Q: What chemical problem does this site pose?

A: The target, the C-terminal domain of a Paenibacillus transcriptional regulatory protein, presents strands rich in aromatic and aliphatic side chains, with an arginine among them and loops alongside. A nanobody must cover that greasy surface while accommodating its polar groups. All structures and binding outcomes here are computed, not measured.

Q: The target sequence is: MIQTSMMRREEPGDYLIIKLGEEVWFYESGYFIVRGAQRSFLTITEARLFHLFLQRPNERIFIEELIEHLERFSPCAFTEQNVYVHINRIRKKIEENPKQPRLLLNTRPGYLLSIEERGG

The starting nanobody, numbered sequentially rather than by an antibody scheme, is: EVQLVESGGGLVQPGGSLRLSCTTSTSIVGILLMGWYRQAPGKQRELVASIIGPGPTYYADSMKGRFTISRDNARNTVFLEMNNLTTEDTAVYYCNAFIIPRGQPIQEYWGQGTQVTVSS

Computed backbone of the complex, before any changes:
Amino acid sequence: MIQTSMMRREEPGDYLIIKLGEEVWFYESGYFIVRGAQRSFLTITEARLFHLFLQRPNERIFIEELIEHLERFSPCAFTEQNVYVHINRIRKKIEENPKQPRLLLNTRPGYLLSIEERGG
Amino acid sequence: EVQLVESGGGLVQPGGSLRLSCTTSTSIVGILLMGWYRQAPGKQRELVASIIGPGPTYYADSMKGRFTISRDNARNTVFLEMNNLTTEDTAVYYCNAFIIPRGQPIQEYWGQGTQVTVSS
């Protein structure tokens, strides 16, 4: 099963773009999100966290894995609360209603990025 | 220096049609998102339509069915075909783009605007 829909990389000027949902698009190279009429950018930390979800779409990622991933890029220790804060910030950018997410979901324990996959 | 060059505005009678165009004027690495906004006197600038790199389009609800956005990838040009125009469509129309200039990070650019006037 195709895991994620990705725009092909071509000549200079082409950029990897990922469909997250209806009217929700993510440009990986610029950390740029287009959601309907809204435009926003992920911070570096948000992008690092989100990249892990994009590598494993529709799979639960345990909180400990998310912490370990962030700590590869920073000498700081991260907590579950730190991850929650970043998850919430990402939700504010990609979800129509961050308090009732449909893309970046809670799964106990951990989180899951639920995105539509292309059929083979 | 990146510049957006608009054309096609003017005076038209109610029920008429206009085609706006917007072209980038210089060397760029890539264009991620292009679109049109408008601003009527005394009102806030509002999104009319946008188009992302692979071709998905978005329209504000009030424009659906009357306006069509399209893109000529070879010429880095975006078009807005406006049909069944009414006096409520009178505004300055602005081209907007998120572009990666050579040697620089992604940035948002605006054209100078082109006046569309719908009047008997």

What does tyrosine in place of the binder's Phe98 do? Is predicted binding worse?

A: Phe98, in CDR3, lies against target Phe32, Arg39 and Phe41. No, predicted binding is better, and this mutant becomes the parent sequence. Tyrosine keeps those neighbours. Its hydroxyl may suit the polar surroundings of the arginine, though no new hydrogen bond appears.

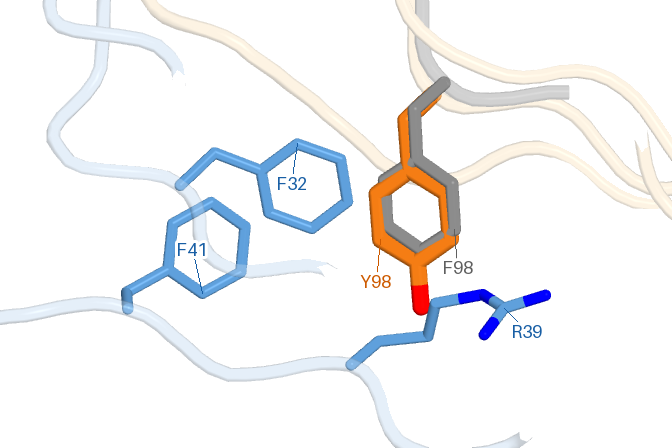
Tyrosine in place of Phe98 beside target Phe32, Arg39 and Phe41, with old side chains gray, new ones orange and target residues blue. Only one of the repeated predictions is pictured each time, with dashes for its possible hydrogen bonds; the discussion ignores those that don't recur across predictions.

Q: With leucine in place of Ile52 and alanine in place of Pro56, is the complex more or less stable?

A: In CDR2, Ile52 touches target Ile17, Trp25, Tyr27 and Val34, and Pro56 touches Trp25. The complex is predicted to be more stable, and both substitutions enter the parent sequence. Unchanged contacts leave the gain unexplained, and neither can be credited alone.

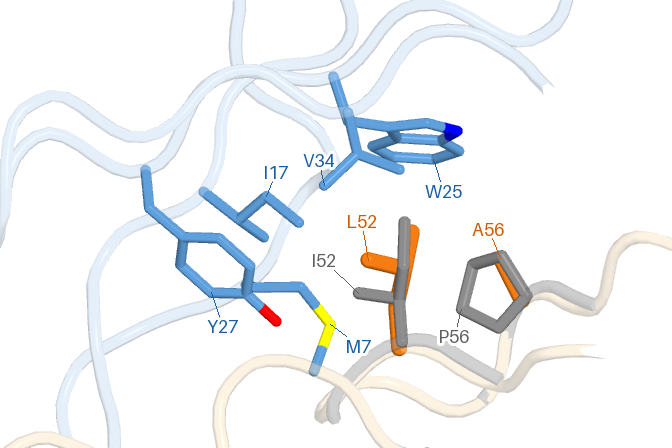
Leucine at 52 and alanine at 56, with target Ile17, Trp25, Tyr27 and Val34.

Q: Where do serine in place of Gly30 and valine in place of Tyr98 land?

A: Gly30, in CDR1, grazes target Gly13 and Tyr15; Tyr98 meets target Phe32, Arg39 and Phe41. The prediction falls far below the parent sequence. Ser30 gains a backbone hydrogen bond to Tyr15, but Val98 reaches only Phe32. Arg39 trades binder Ser50 for binder Asn96 and Glu108. Losing the ring probably outweighs these new polar contacts.

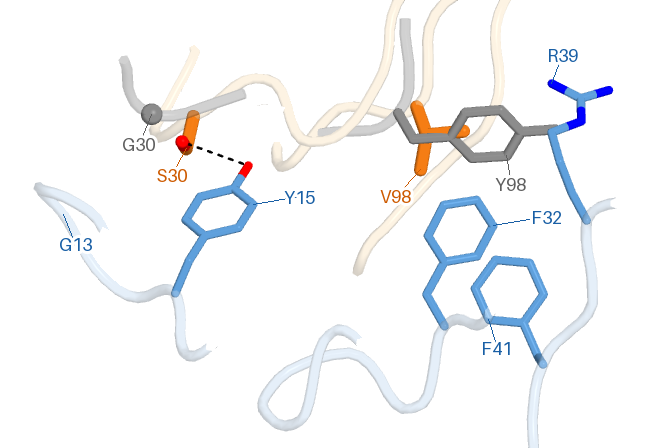
Serine at 30 and valine at 98, with target Tyr15, Phe32, Arg39 and Phe41.

Q: Is binding worse with tyrosine in place of Leu52 and glycine in place of Pro54?

A: Leu52 sits among target Ile17, Trp25, Tyr27 and Val34, and Pro54 rests on Ile17. Yes, predicted binding is far worse, with no reliable pose. Tyrosine may crowd the hydrophobic patch, while glycine may loosen the loop.

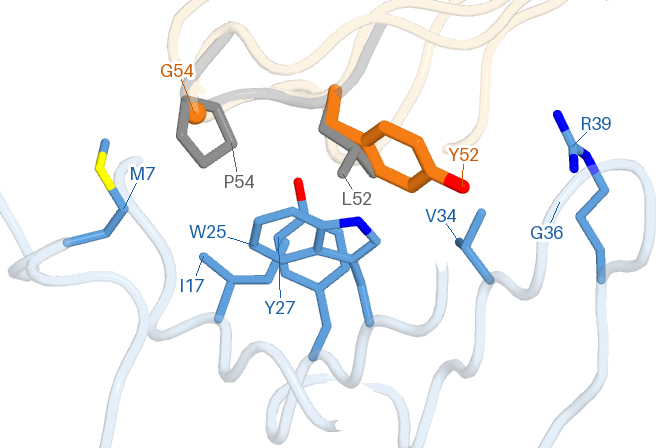
Tyrosine at 52 and glycine at 54, overlaid on the parent's pose near target Ile17, Trp25 and Tyr27.

Q: How stable is the complex with glutamate in place of Gly30 and arginine in place of Tyr58?

A: Gly30 skims target Gly13 and Tyr15, while Tyr58, in CDR2, covers target Glu23, Gly36 and Ala37. Predicted stability is far lower, and the binder's placement is uncertain. Arginine might pair with Glu23, but perhaps cannot replace a flat ring against the small loop residues.

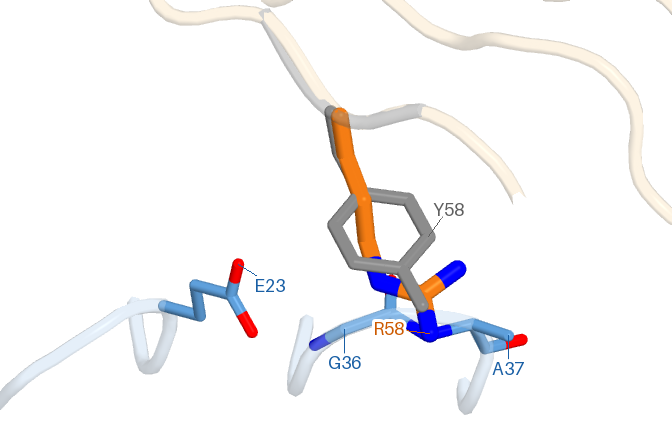
Arginine at 58, overlaid on the parent's pose near target Glu23, Gly36 and Ala37.

Q: Where do alanine in place of Gly53 and glutamate in place of Pro54 rank?

A: Gly53's backbone hydrogen-bonds to target Tyr27, and Pro54 touches target Ile17. The mutant is predicted far below the parent sequence. Ala53 loses that bond, and Glu54 leaves Ile17 for target Met7 and Trp25. The glycine-proline pair likely shapes a turn that fits here.

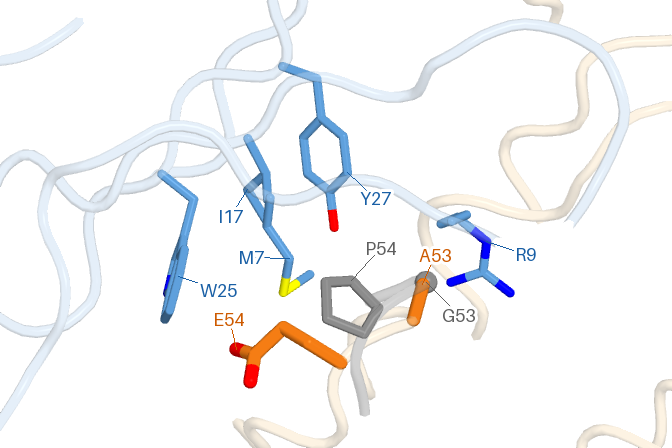
Alanine at 53 and glutamate at 54, with target Met7, Ile17, Trp25 and Tyr27.

Q: Do methionine in place of Leu52 and arginine in place of Tyr98 weaken binding?

A: Leu52 occupies the patch around target Trp25, and Tyr98 adjoins target Phe32, Arg39 and Phe41. Yes, predicted binding is far weaker, and no trustworthy arrangement emerges. Repulsion between the new arginine and Arg39 is plausible; methionine's share is unknown.

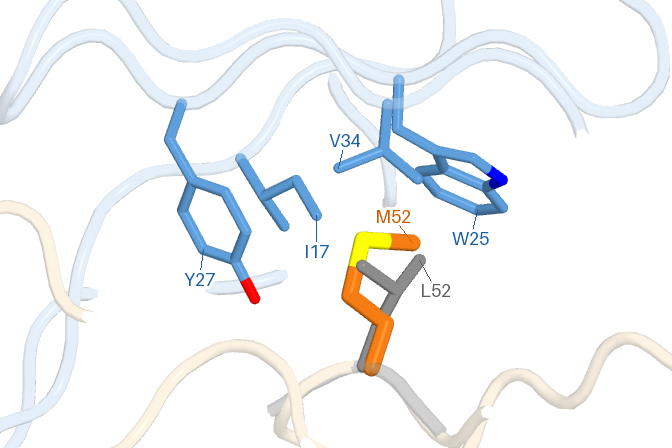
Methionine at 52, overlaid on the parent's pose near target Ile17, Trp25, Tyr27 and Val34.

Q: What happens to stability with threonine in place of Ser50 and phenylalanine in place of Tyr58?

A: Ser50, in CDR2, hydrogen-bonds to target Arg39; Tyr58 lies over target Glu23, Gly36 and Ala37. The modelled complex is far less stable. Phe58 keeps its neighbours, but Thr50 loses the bond, and binder Leu32 and Leu33 slip off target Phe32 and Val34, respectively. Threonine's extra methyl may disturb a close fit.

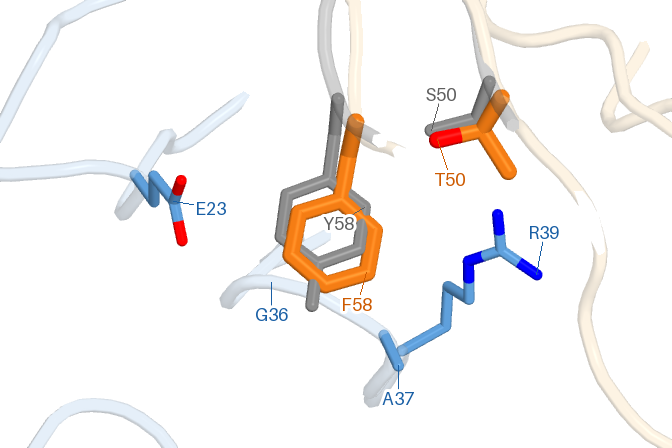
Threonine at 50 and phenylalanine at 58, with target Glu23, Gly36, Ala37 and Arg39.

Q: Where do arginine in place of Leu52 and methionine in place of Pro54 land?

A: Both old residues touch target Ile17, with Leu52 also reaching Trp25, Tyr27 and Val34. Far below the parent sequence, by prediction, and without a dependable pose. Burying a charge among these side chains is probably costly, and proline's rigidity goes too.

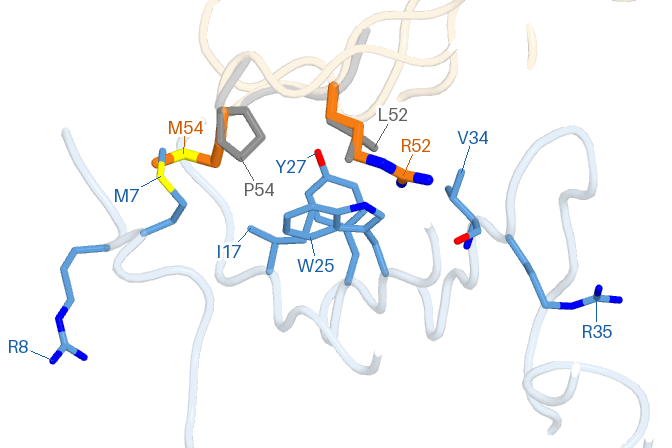
Arginine at 52 and methionine at 54, overlaid on the parent's pose near target Ile17, Trp25 and Tyr27.

Q: Is binding worse with tyrosine in place of both Leu32 and Leu52?

A: Binder Leu32, in CDR1, contacts target Tyr15, Tyr27 and Phe32, and its backbone hydrogen-bonds to Tyr27, which Leu52 also touches. Yes, predicted binding is far worse, with the docking unresolved. Two larger rings may overfill the space around Tyr27.

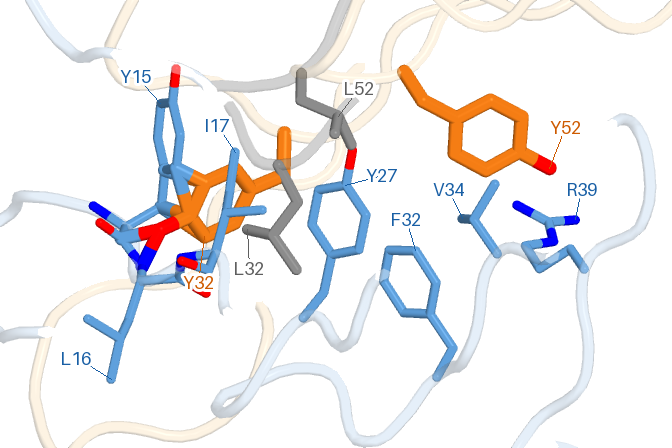
Tyrosines at 32 and 52, with target Tyr15, Ile17, Tyr27 and Phe32.

Q: Does arginine in place of both Tyr58 and Tyr98 raise or lower stability?

A: Tyr58 covers the target's Gly36 and Ala37, and Tyr98 the patch beside target Arg39. Expected stability drops sharply, and no convincing complex forms. Flexible cations probably substitute poorly for these rings.

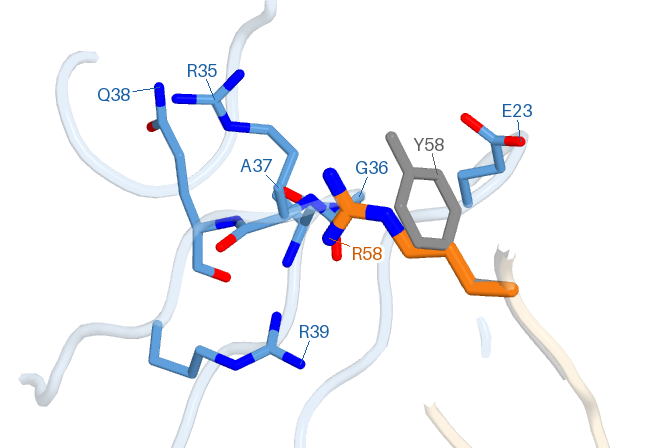
Arginine at 58, overlaid on the parent's pose near target Glu23, Gly36, Ala37 and Arg39.

Q: How do arginine in place of Ser50 and glutamate in place of Gly53 compare?

A: Ser50 hydrogen-bonds to target Arg39, and Gly53 to target Tyr27. The prediction is far below the parent sequence, with no settled pose. Large, charged side chains likely disrupt both sites, with Arg50 facing a like charge.

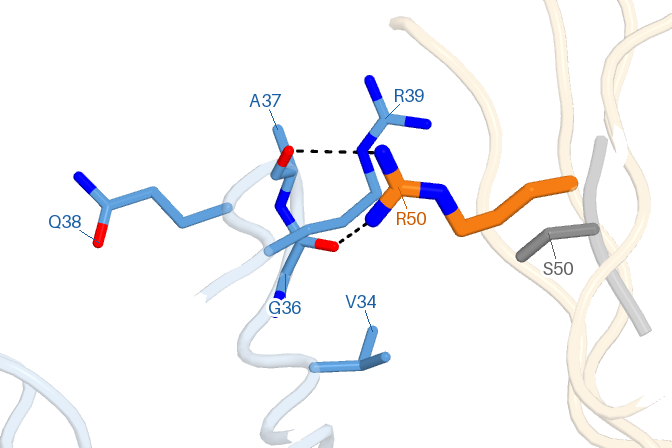
Arginine at 50, with target Val34, Ala37 and Arg39.

Q: Does methionine in place of Ile106 worsen binding?

A: Ile106, in CDR3, leans on target Phe32 and Phe41. Yes, predicted binding is worse. Methionine touches the same rings, so contacts don't explain the loss; isoleucine's stiffer, branched shape may fit better.

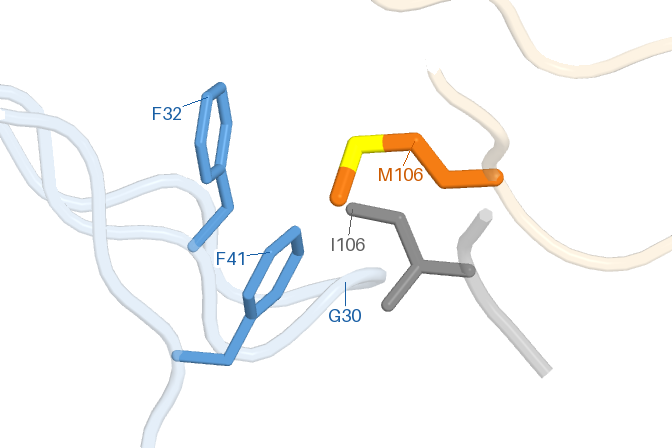
Methionine at 106, with target Gly30, Phe32 and Phe41.

Q: With aspartate in place of Ile28 and isoleucine in place of Leu52, is the complex more or less stable?

A: Ile28, in CDR1, has no lasting target contact; Leu52 meets target Ile17, Trp25, Tyr27 and Val34. It is predicted to be more stable, and both substitutions join the parent sequence. The restored Ile52 keeps those neighbours, Asp28 stays off the target, and binder Leu32 loses target Phe32. The contacts offer no explanation, though removing an exposed greasy side chain may help.

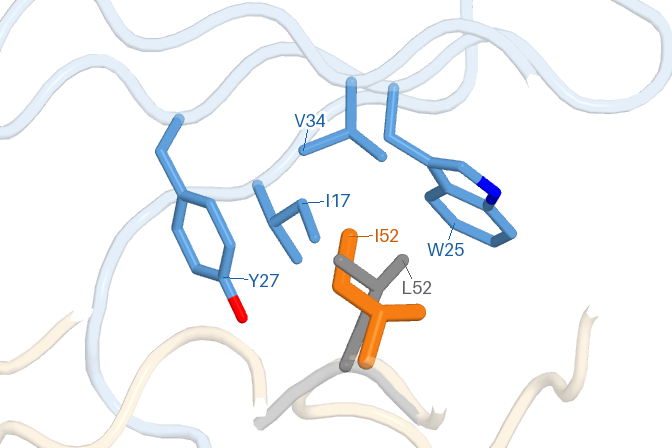
Isoleucine at 52, with target Ile17, Trp25, Tyr27 and Val34.

Q: Where do isoleucine in place of Pro101 and aspartate in place of Pro105 land?

A: Neither CDR3 proline touches the target consistently. The prediction is on par, and the parent sequence stays. The replacements also lack steady contacts, which may explain the tolerance, although binder Ile106 now reaches target Gly30.

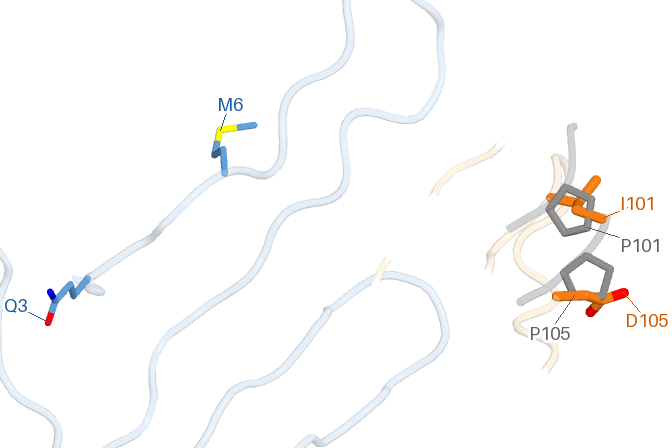
Isoleucine at 101 and aspartate at 105, with target Gln3 and Met6.

Q: Is binding worse with arginine in place of Pro54 and phenylalanine in place of Ile106?

A: Pro54 rests on target Ile17, and Ile106 on target Phe32 and Phe41. Yes, predicted binding is worse. The pose shifts: Arg54 makes a backbone hydrogen bond with target Glu10, and Phe106 adds target Tyr27. However, binder Leu32 and Gly53 lose their backbone bonds to Tyr27, probably the greater cost.

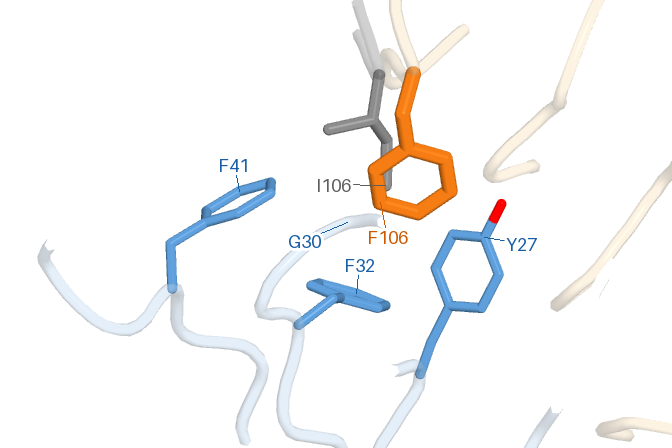
Phenylalanine at 106, with target Tyr27, Gly30, Phe32 and Phe41.

Q: How does stability respond to phenylalanine in place of both Leu32 and Tyr58?

A: Binder Leu32 touches target Tyr15 and hydrogen-bonds to target Tyr27; Tyr58 covers target Glu23, Gly36 and Ala37. The modelled complex is less stable. Phe58 keeps its contacts, and the ring at 32 adds target Ile17 and Phe32, but the binder shifts and again loses both backbone bonds to Tyr27. Extra bulk may displace the loops.

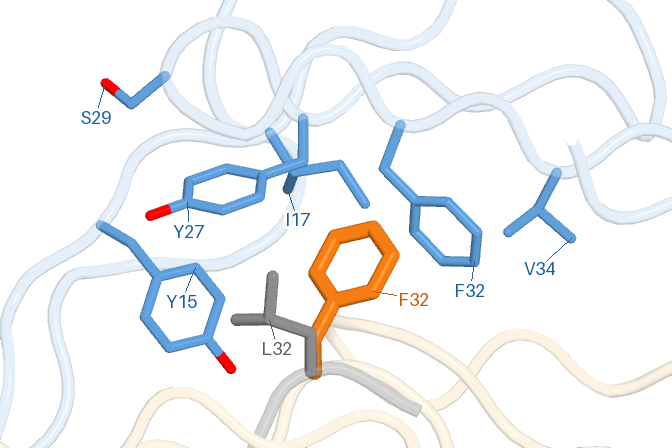
Phenylalanine at binder position 32, with target Tyr15, Ile17, Tyr27 and Phe32.

Q: Where do arginine in place of Tyr98 and leucine in place of Ile106 rank?

A: Both old residues contact target Phe32 and Phe41, and Tyr98 also meets Arg39. The prediction is far below the parent sequence, with no credible pose. Every mutant carrying Arg98 behaves this way, consistent with repulsion by Arg39, though each has another substitution.

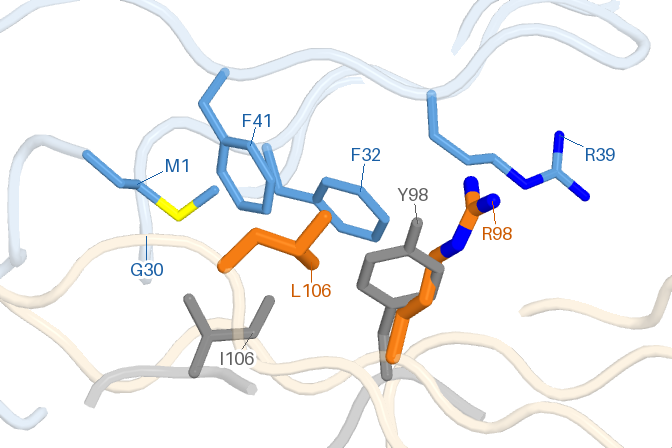
Arginine at 98 and leucine at 106, overlaid on the parent's pose near target Phe32, Arg39 and Phe41.

Q: Which design is best overall?

A: The one carrying Asp28, Ala56 and Tyr98, with Ile52 restored. It is predicted to bind far better than the start, with a confidently modelled interface.

Its sequence is: EVQLVESGGGLVQPGGSLRLSCTTSTSDVGILLMGWYRQAPGKQRELVASIIGPGATYYADSMKGRFTISRDNARNTVFLEMNNLTTEDTAVYYCNAYIIPRGQPIQEYWGQGTQVTVSS

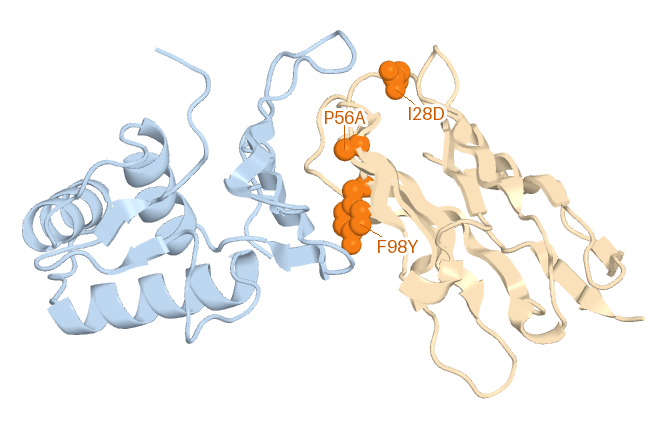
The final complex, target pale blue and binder pale orange, with side chains that differ from the start as orange spheres.

Q: What does this target want from a binder?

A: The predictions favor tyrosine at 98 and isoleucine at 106 against target Phe32 and Phe41, the preferences shown by single substitutions. Paired substitutions suggest a branched aliphatic residue at 52 for the patch around target Trp25, tyrosine at 58 over the target's Gly36 loop, and a small serine at 50 for target Arg39. They also favor keeping Leu32, Gly53 and Pro54, preserving the backbone hydrogen bonds to target Tyr27. Binder Leu33, Leu47, Ala56 and Ile100 complete the hydrophobic cover.

The predictions disfavor positive charge beside Arg39, charged residues at 52 through 54, and rings at 32 or 52. Added contacts do not appear to repay a shifted pose that loses the bonds to Tyr27.